Client: The target is the bacterial sulfurtransferase complex subunit TusB: MAMLHIVNKSPFERVAFESCLNHASAGDSILMIEDAAVGAVKNTRFSESIEAALKDKSVYVLSGDLAARGLSEDRIITGVTAVDYAGFVDLTVDNDTTQSWL

The starting nanobody is: QVQLQESGGGLVQAGSSLRLACAATGSVSIIFFMGWYRQAPGKQRGMVAIIISDGRPYYADSVKGRFTISRDNAKNTVYLQMNSLKPEDTATYYCHALAASEGGEPGMWHAYWGQGTQVTVSS

Consultant: All structures and outcomes here are computed predictions, untested by experiment.

Client: Numbering each chain sequentially, is the nanobody predicted to lose affinity with H96L, L98Y and M108N?

Consultant: Yes, predicted affinity is lost, so the starting design remains the current lead. In CDR3, His96 rests against target Val93, Leu98 against target Thr92, and Met108 against target Met3 and Thr97. The candidate has no reliable pose, leaving its contacts unknown.

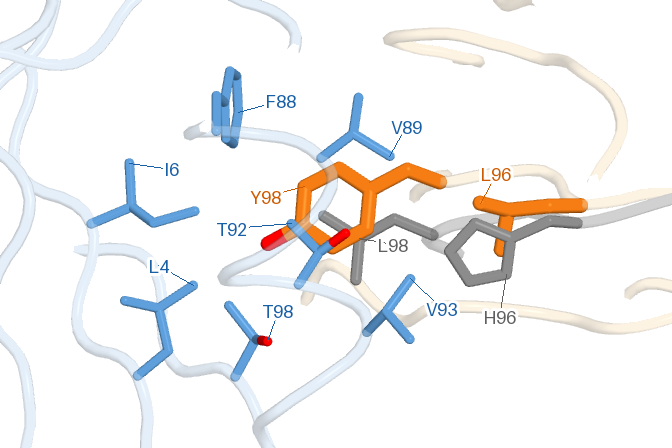
L98Y and H96L near target Val89, Thr92 and Val93, with old side chains gray, new ones orange and the target blue. Only one of the repeated predictions is pictured each time, with dashes for its possible hydrogen bonds; the text follows the consensus of the predictions, so the two can differ.

Client: After F33R, I52T and G107A, does the modelled binder attach better?

Consultant: No, it is predicted to attach less well, and cannot be placed confidently. Phe33 in CDR1 covers target Val89 and Thr92, Ile52 in CDR2 meets target Tyr85, and Gly107's backbone bonds to target Gln99 and Ser100. Polar replacements may suit the nonpolar contacts poorly.

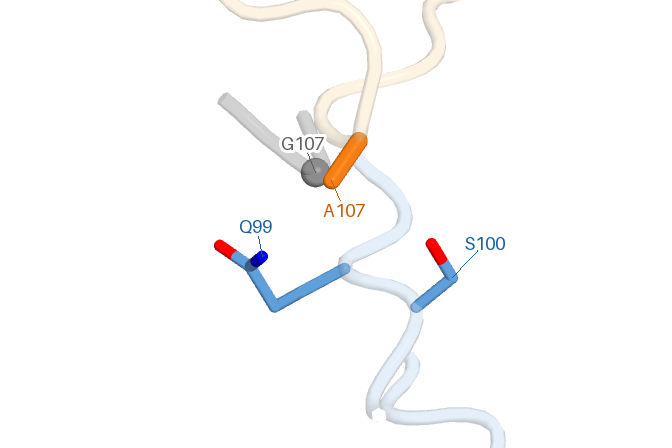
G107A beside target Gln99 and Ser100.

Client: Would F33T, M108T and W109S count as affinity-maturing?

Consultant: No, they erode predicted affinity, and the pose is uncertain. Trp109 in CDR3 lies against target Thr98 and Ser100, pairing backbones with the former. Shrinking three large side chains plausibly removes too much packing.

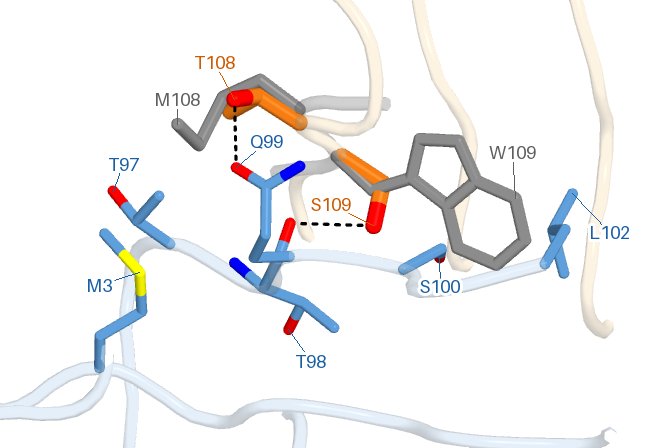
W109S and M108T near target Met3, Thr97, Thr98 and Ser100.

Client: Do Y58H, G107K and W109F cost affinity?

Consultant: No, predicted affinity rises, making this the current lead. His58 in CDR2 keeps the contact with target Tyr85. Lys107 and Phe109 still meet target Ser100, although backbone bonds to target Gln99 and Thr98 drop out in this model. The contacts don't explain the gain.

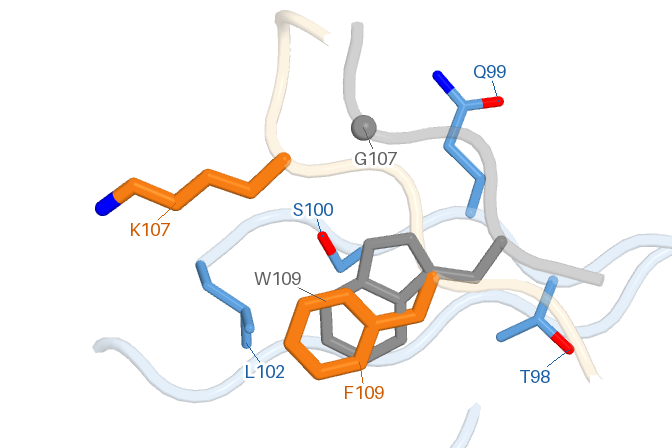
W109F and G107K beside target Thr98, Gln99 and Ser100.

Client: Does F33Y improve attachment?

Consultant: Yes, it is predicted to attach better, and is carried forward. Tyr33 still covers target Val89, adds target Phe88, and hydrogen-bonds to target Thr92, which loses its bond to binder His96. Binder Arg56 also gains a salt bridge with target Glu34. A hydroxyl-bearing ring seems well matched to this partly polar helix face.

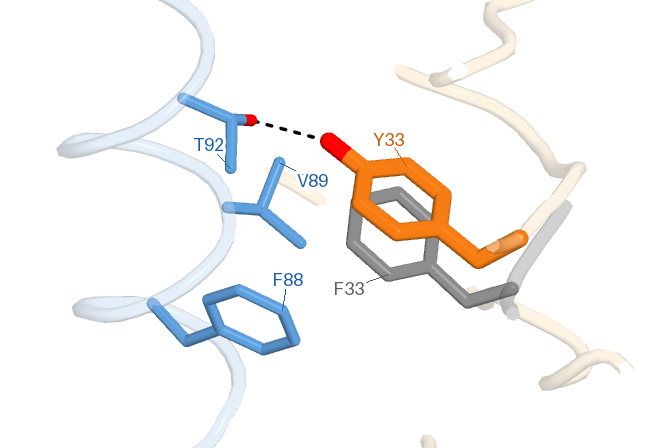
F33Y against target Phe88, Val89 and Thr92.

Client: Would V28I mature affinity?

Consultant: No, predicted affinity stays flat, and the edit is dropped. Neither side chain at this CDR1 position touches the target consistently.

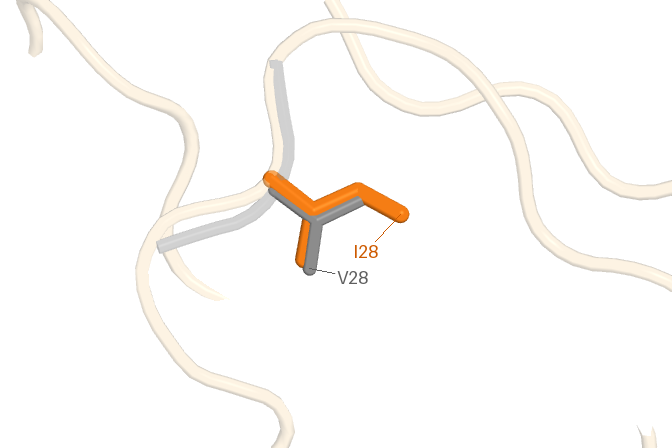
V28I, with no target residue close enough to draw.

Client: Is affinity lost with I50T, M108F, F109Y and H110K?

Consultant: Yes, predicted affinity falls sharply, with no dependable pose. In the current lead, Ile50 in CDR2 covers target Val89, Met108 and His110 meet target Thr97, and Phe109 shows the backbone pairing with target Thr98. Disturbing both helix and strand contacts may be too much.

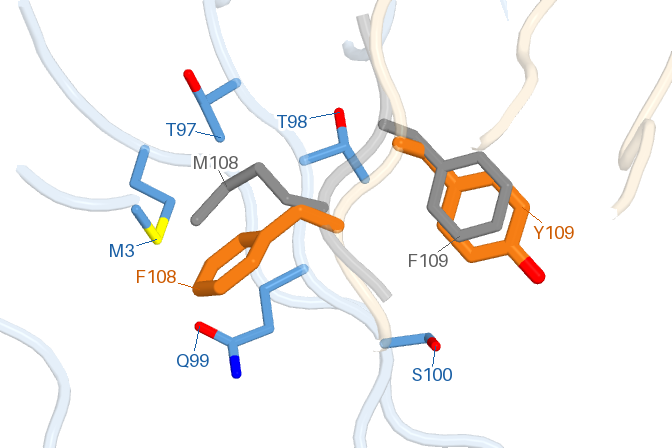
M108F and F109Y near target Met3, Thr97, Thr98 and Ser100.

Client: Does the binder attach better after M108L?

Consultant: No, predicted attachment is about as before, so Met108 stays. Leucine keeps target Thr97 and trades target Met3 for Gln99, while binder His110 loses its contact with target Thr97. The changes appear to balance.

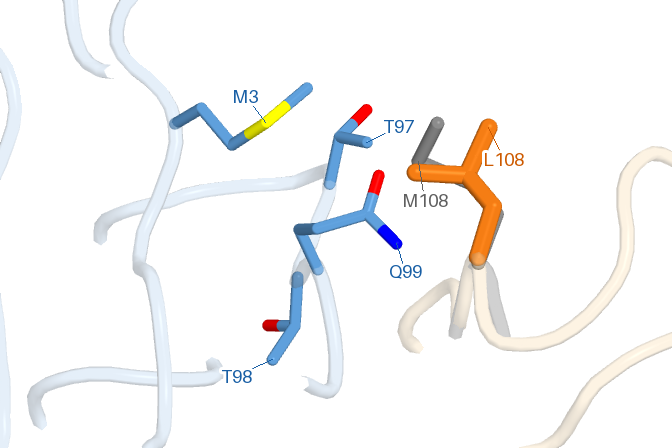
M108L among target Met3, Thr97 and Gln99.

Client: Are I50T, L98I and F109Y affinity-maturing?

Consultant: No, they severely erode predicted affinity, and no trustworthy pose emerges. The original residues contact target Val89, Thr92 and Ser100, respectively. I50T and F109Y again accompany a large loss, perhaps because their hydroxyls fit poorly, but neither is isolated.

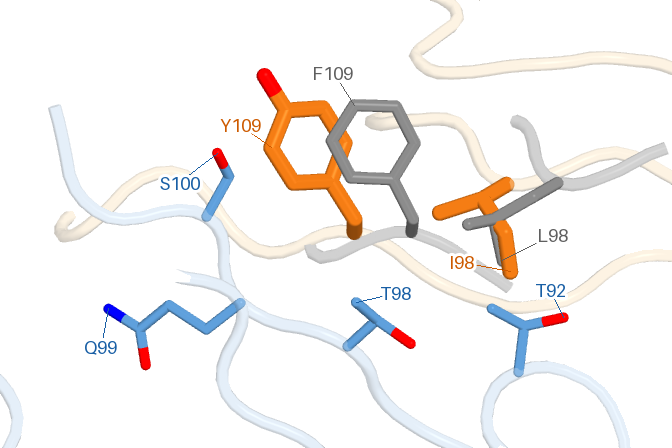
F109Y and L98I near target Thr92, Thr98 and Ser100.

Client: Does affinity drop with R56M, L98Y and P106D?

Consultant: Yes, the predicted drop is large, and the pose is unresolved. Methionine cannot reproduce CDR2 Arg56's salt bridge to target Glu34, and tyrosine may crowd Leu98's place against target Thr92. Pro106 in CDR3 only grazes target Gln99.

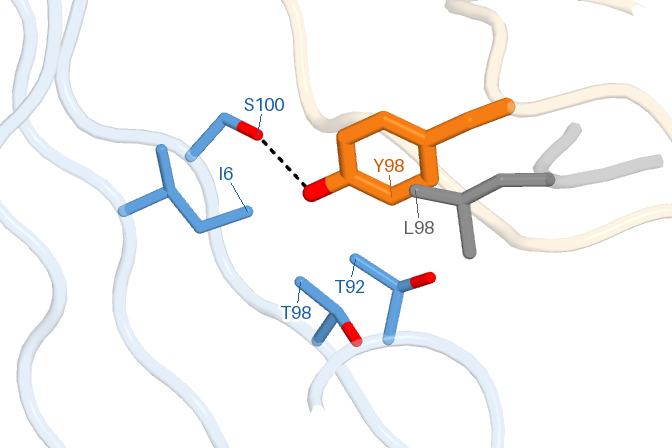
L98Y near target Ile6, Thr92 and Thr98.

Client: Is attachment better after F32Y, S53G, G104A and K107G?

Consultant: Yes, predicted attachment improves, giving a new current lead. Tyr32 in CDR1 keeps target Phe88 but loses target Ile6 and Leu102. Gly107 preserves the current lead's backbone bonds to target Gln99 and Ser100, giving up lysine's packing and its bond to target Leu102. Positions 53 and 104 make no steady contact. Binder Pro106 gains a backbone bond to target Gln99, which may help, though no single edit earns the credit.

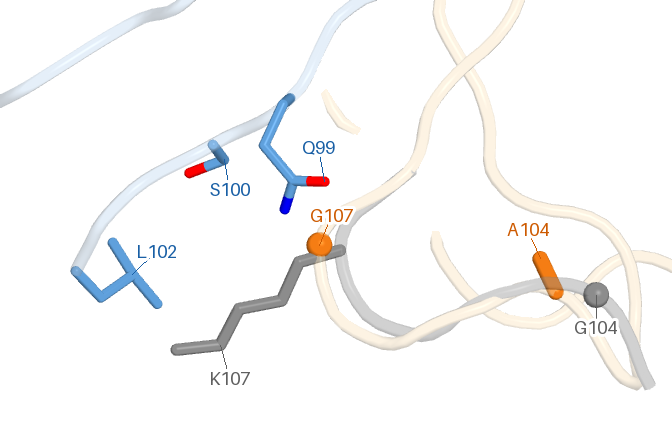
K107G and G104A near target Gln99, Ser100 and Leu102.

Client: Would Y32L, H58T and F109Y mature affinity?

Consultant: No, predicted affinity erodes badly, with no convincing placement. The first two remove rings that meet target Phe88 and Tyr85, plausibly weakening helix packing, and the third alters the ring beside target Ser100.

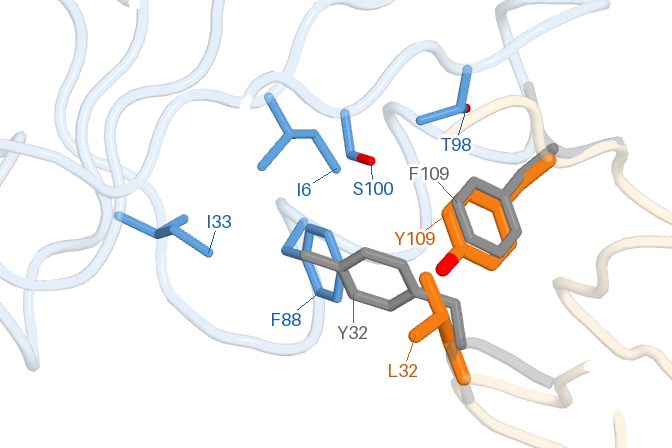
F109Y and Y32L near target Phe88, Thr98 and Ser100.

Client: Does the Y33P, P106V and G107R candidate lose affinity?

Consultant: Yes, it is expected to lose a great deal, and its pose is unclear. Proline cannot supply Tyr33's broad packing or its hydrogen bond to target Thr92. The other edits might reshape the loop that bonds to target Gln99 and Ser100.

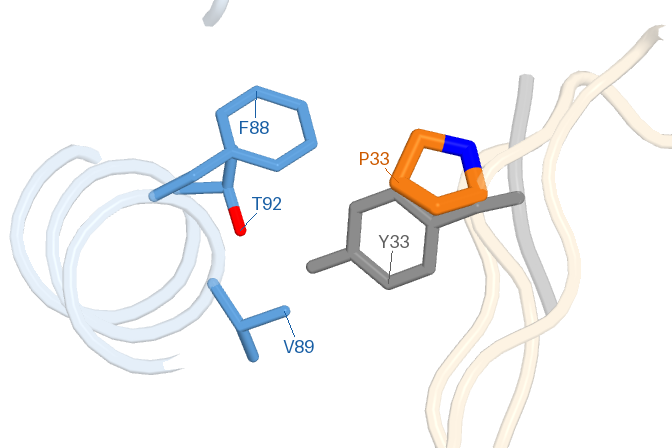
Y33P, laid onto the earlier design's pose, beside target Phe88, Val89 and Thr92.

Client: Do Y33D, H96W, G107S and F109Y help it attach?

Consultant: No, it is predicted to attach far less well, without a credible pose. Aspartate would bring charge to target Phe88 and Val89, and tryptophan may overfill the space where His96 brushes the helix. The two edits facing the target strand cannot be judged separately.

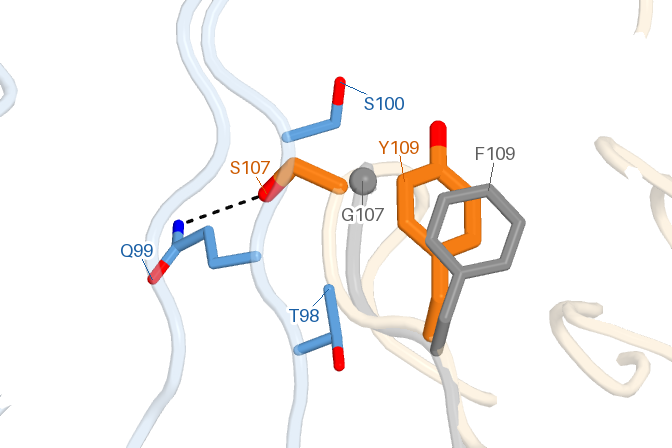
F109Y and G107S near target Thr98, Gln99 and Ser100.

Client: Would I52L, R56Y, P106I and G107D be affinity-maturing?

Consultant: No, they erode predicted affinity. Leu52 still meets target Tyr85, and Asp107 pairs backbones with target Ser100 and rests against it. However, Tyr56 loses the salt bridge to target Glu34, and positions 106 and 107 lose their bonds to target Gln99. Those missing polar links probably matter.

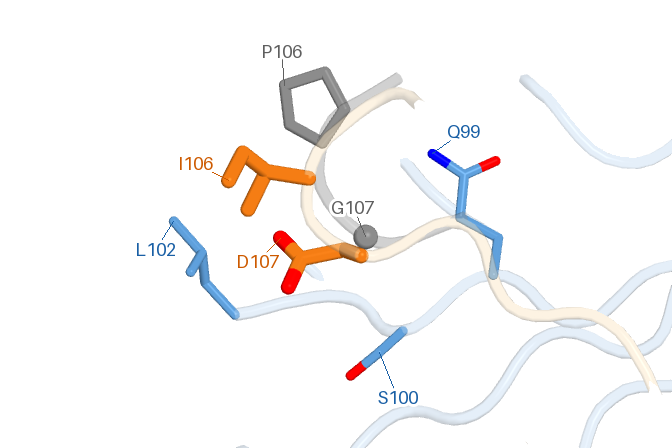
G107D and P106I near target Gln99 and Ser100.

Client: Does Y32D alone cost affinity?

Consultant: Yes, the predicted loss is large. Tyr32 lies against target Phe88, whereas aspartate merely grazes target Leu102. Binder Ile50 and His58 gain interactions with target Tyr85, but framework Met47 loses target Ala86 and Val89. This suggests the ring helps seat the whole binder on a patch unsuited to charge.

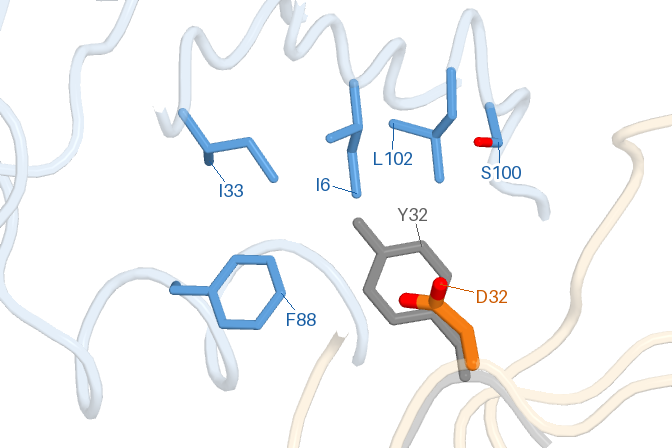
Y32D near target Ile6, Phe88 and Leu102.

Client: Does it attach better with H110Q?

Consultant: No, predicted attachment is about the same, so His110 stays. Its packing on target Thr97 gives way to glancing contact with target Asp96 and Thr97, suggesting that this packing contributes little.

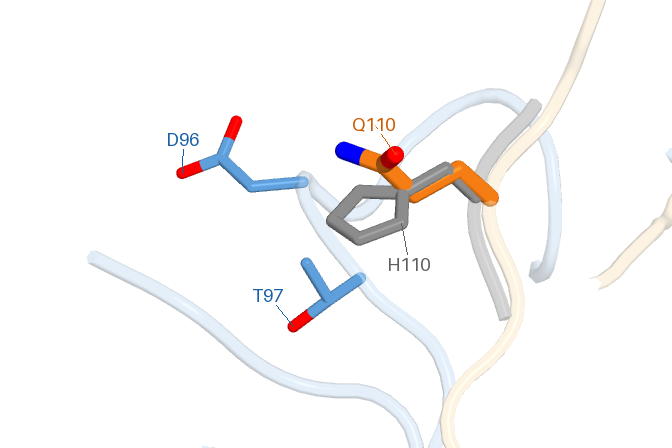
H110Q beside target Asp96 and Thr97.

Client: Would V28I, I52L and M108I mature affinity?

Consultant: Yes, they mature predicted affinity, and all are kept. Ile28 makes no steady contact, Leu52 retains target Tyr85, and Ile108 keeps target Thr97 while trading target Met3 for Gln99. Binder Pro106 loses its bond to target Gln99. A closer nonpolar fit is possible, but the contacts don't reveal the cause.

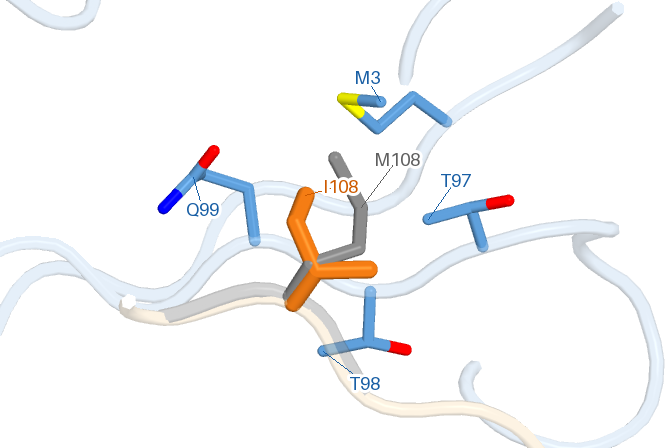
M108I among target Met3, Thr97 and Gln99.

Client: Which design is best overall?

Consultant: That last candidate, with a confidently modelled interface and far better predicted binding than the start. It carries V28I, F32Y, F33Y, I52L, S53G, Y58H, G104A, M108I and W109F: QVQLQESGGGLVQAGSSLRLACAATGSISIIYYMGWYRQAPGKQRGMVAIILGDGRPHYADSVKGRFTISRDNAKNTVYLQMNSLKPEDTATYYCHALAASEGAEPGIFHAYWGQGTQVTVSS

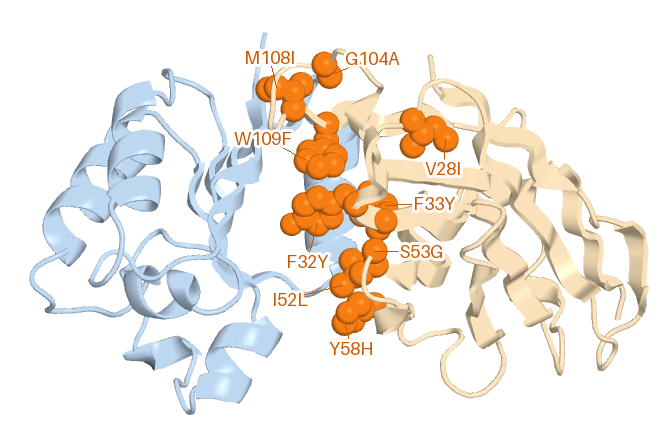
The final complex, with the target pale blue, the binder pale orange and side chains that differ from the start as orange spheres.

Client: What does this target want from a binder?

Consultant: The predictions favor aromatic and nonpolar cover for the target helix bearing Tyr85, Phe88, Val89 and Val93. The clearest evidence supports a ring at binder position 32 and tyrosine at 33, whose hydroxyl reaches target Thr92. Binder Met47, Ile50, Leu52, His58, His96, Leu98 and Trp113 complete the packing. Polar partners meet the target's acids: binder Arg56 with Glu34, Arg45 with Asp94, and Tyr37 with Asp90.

Along the target strand, the predictions favor CDR3 backbone pairing, binder Gly107 with target Ser100 and binder Phe109 with target Thr98, plus a medium-sized nonpolar side chain at 108. They argue against aspartate at 32 and, less firmly because the edits come in groups, against removing the ring at 33, losing Arg56, or introducing Thr50, Tyr98 or Tyr109.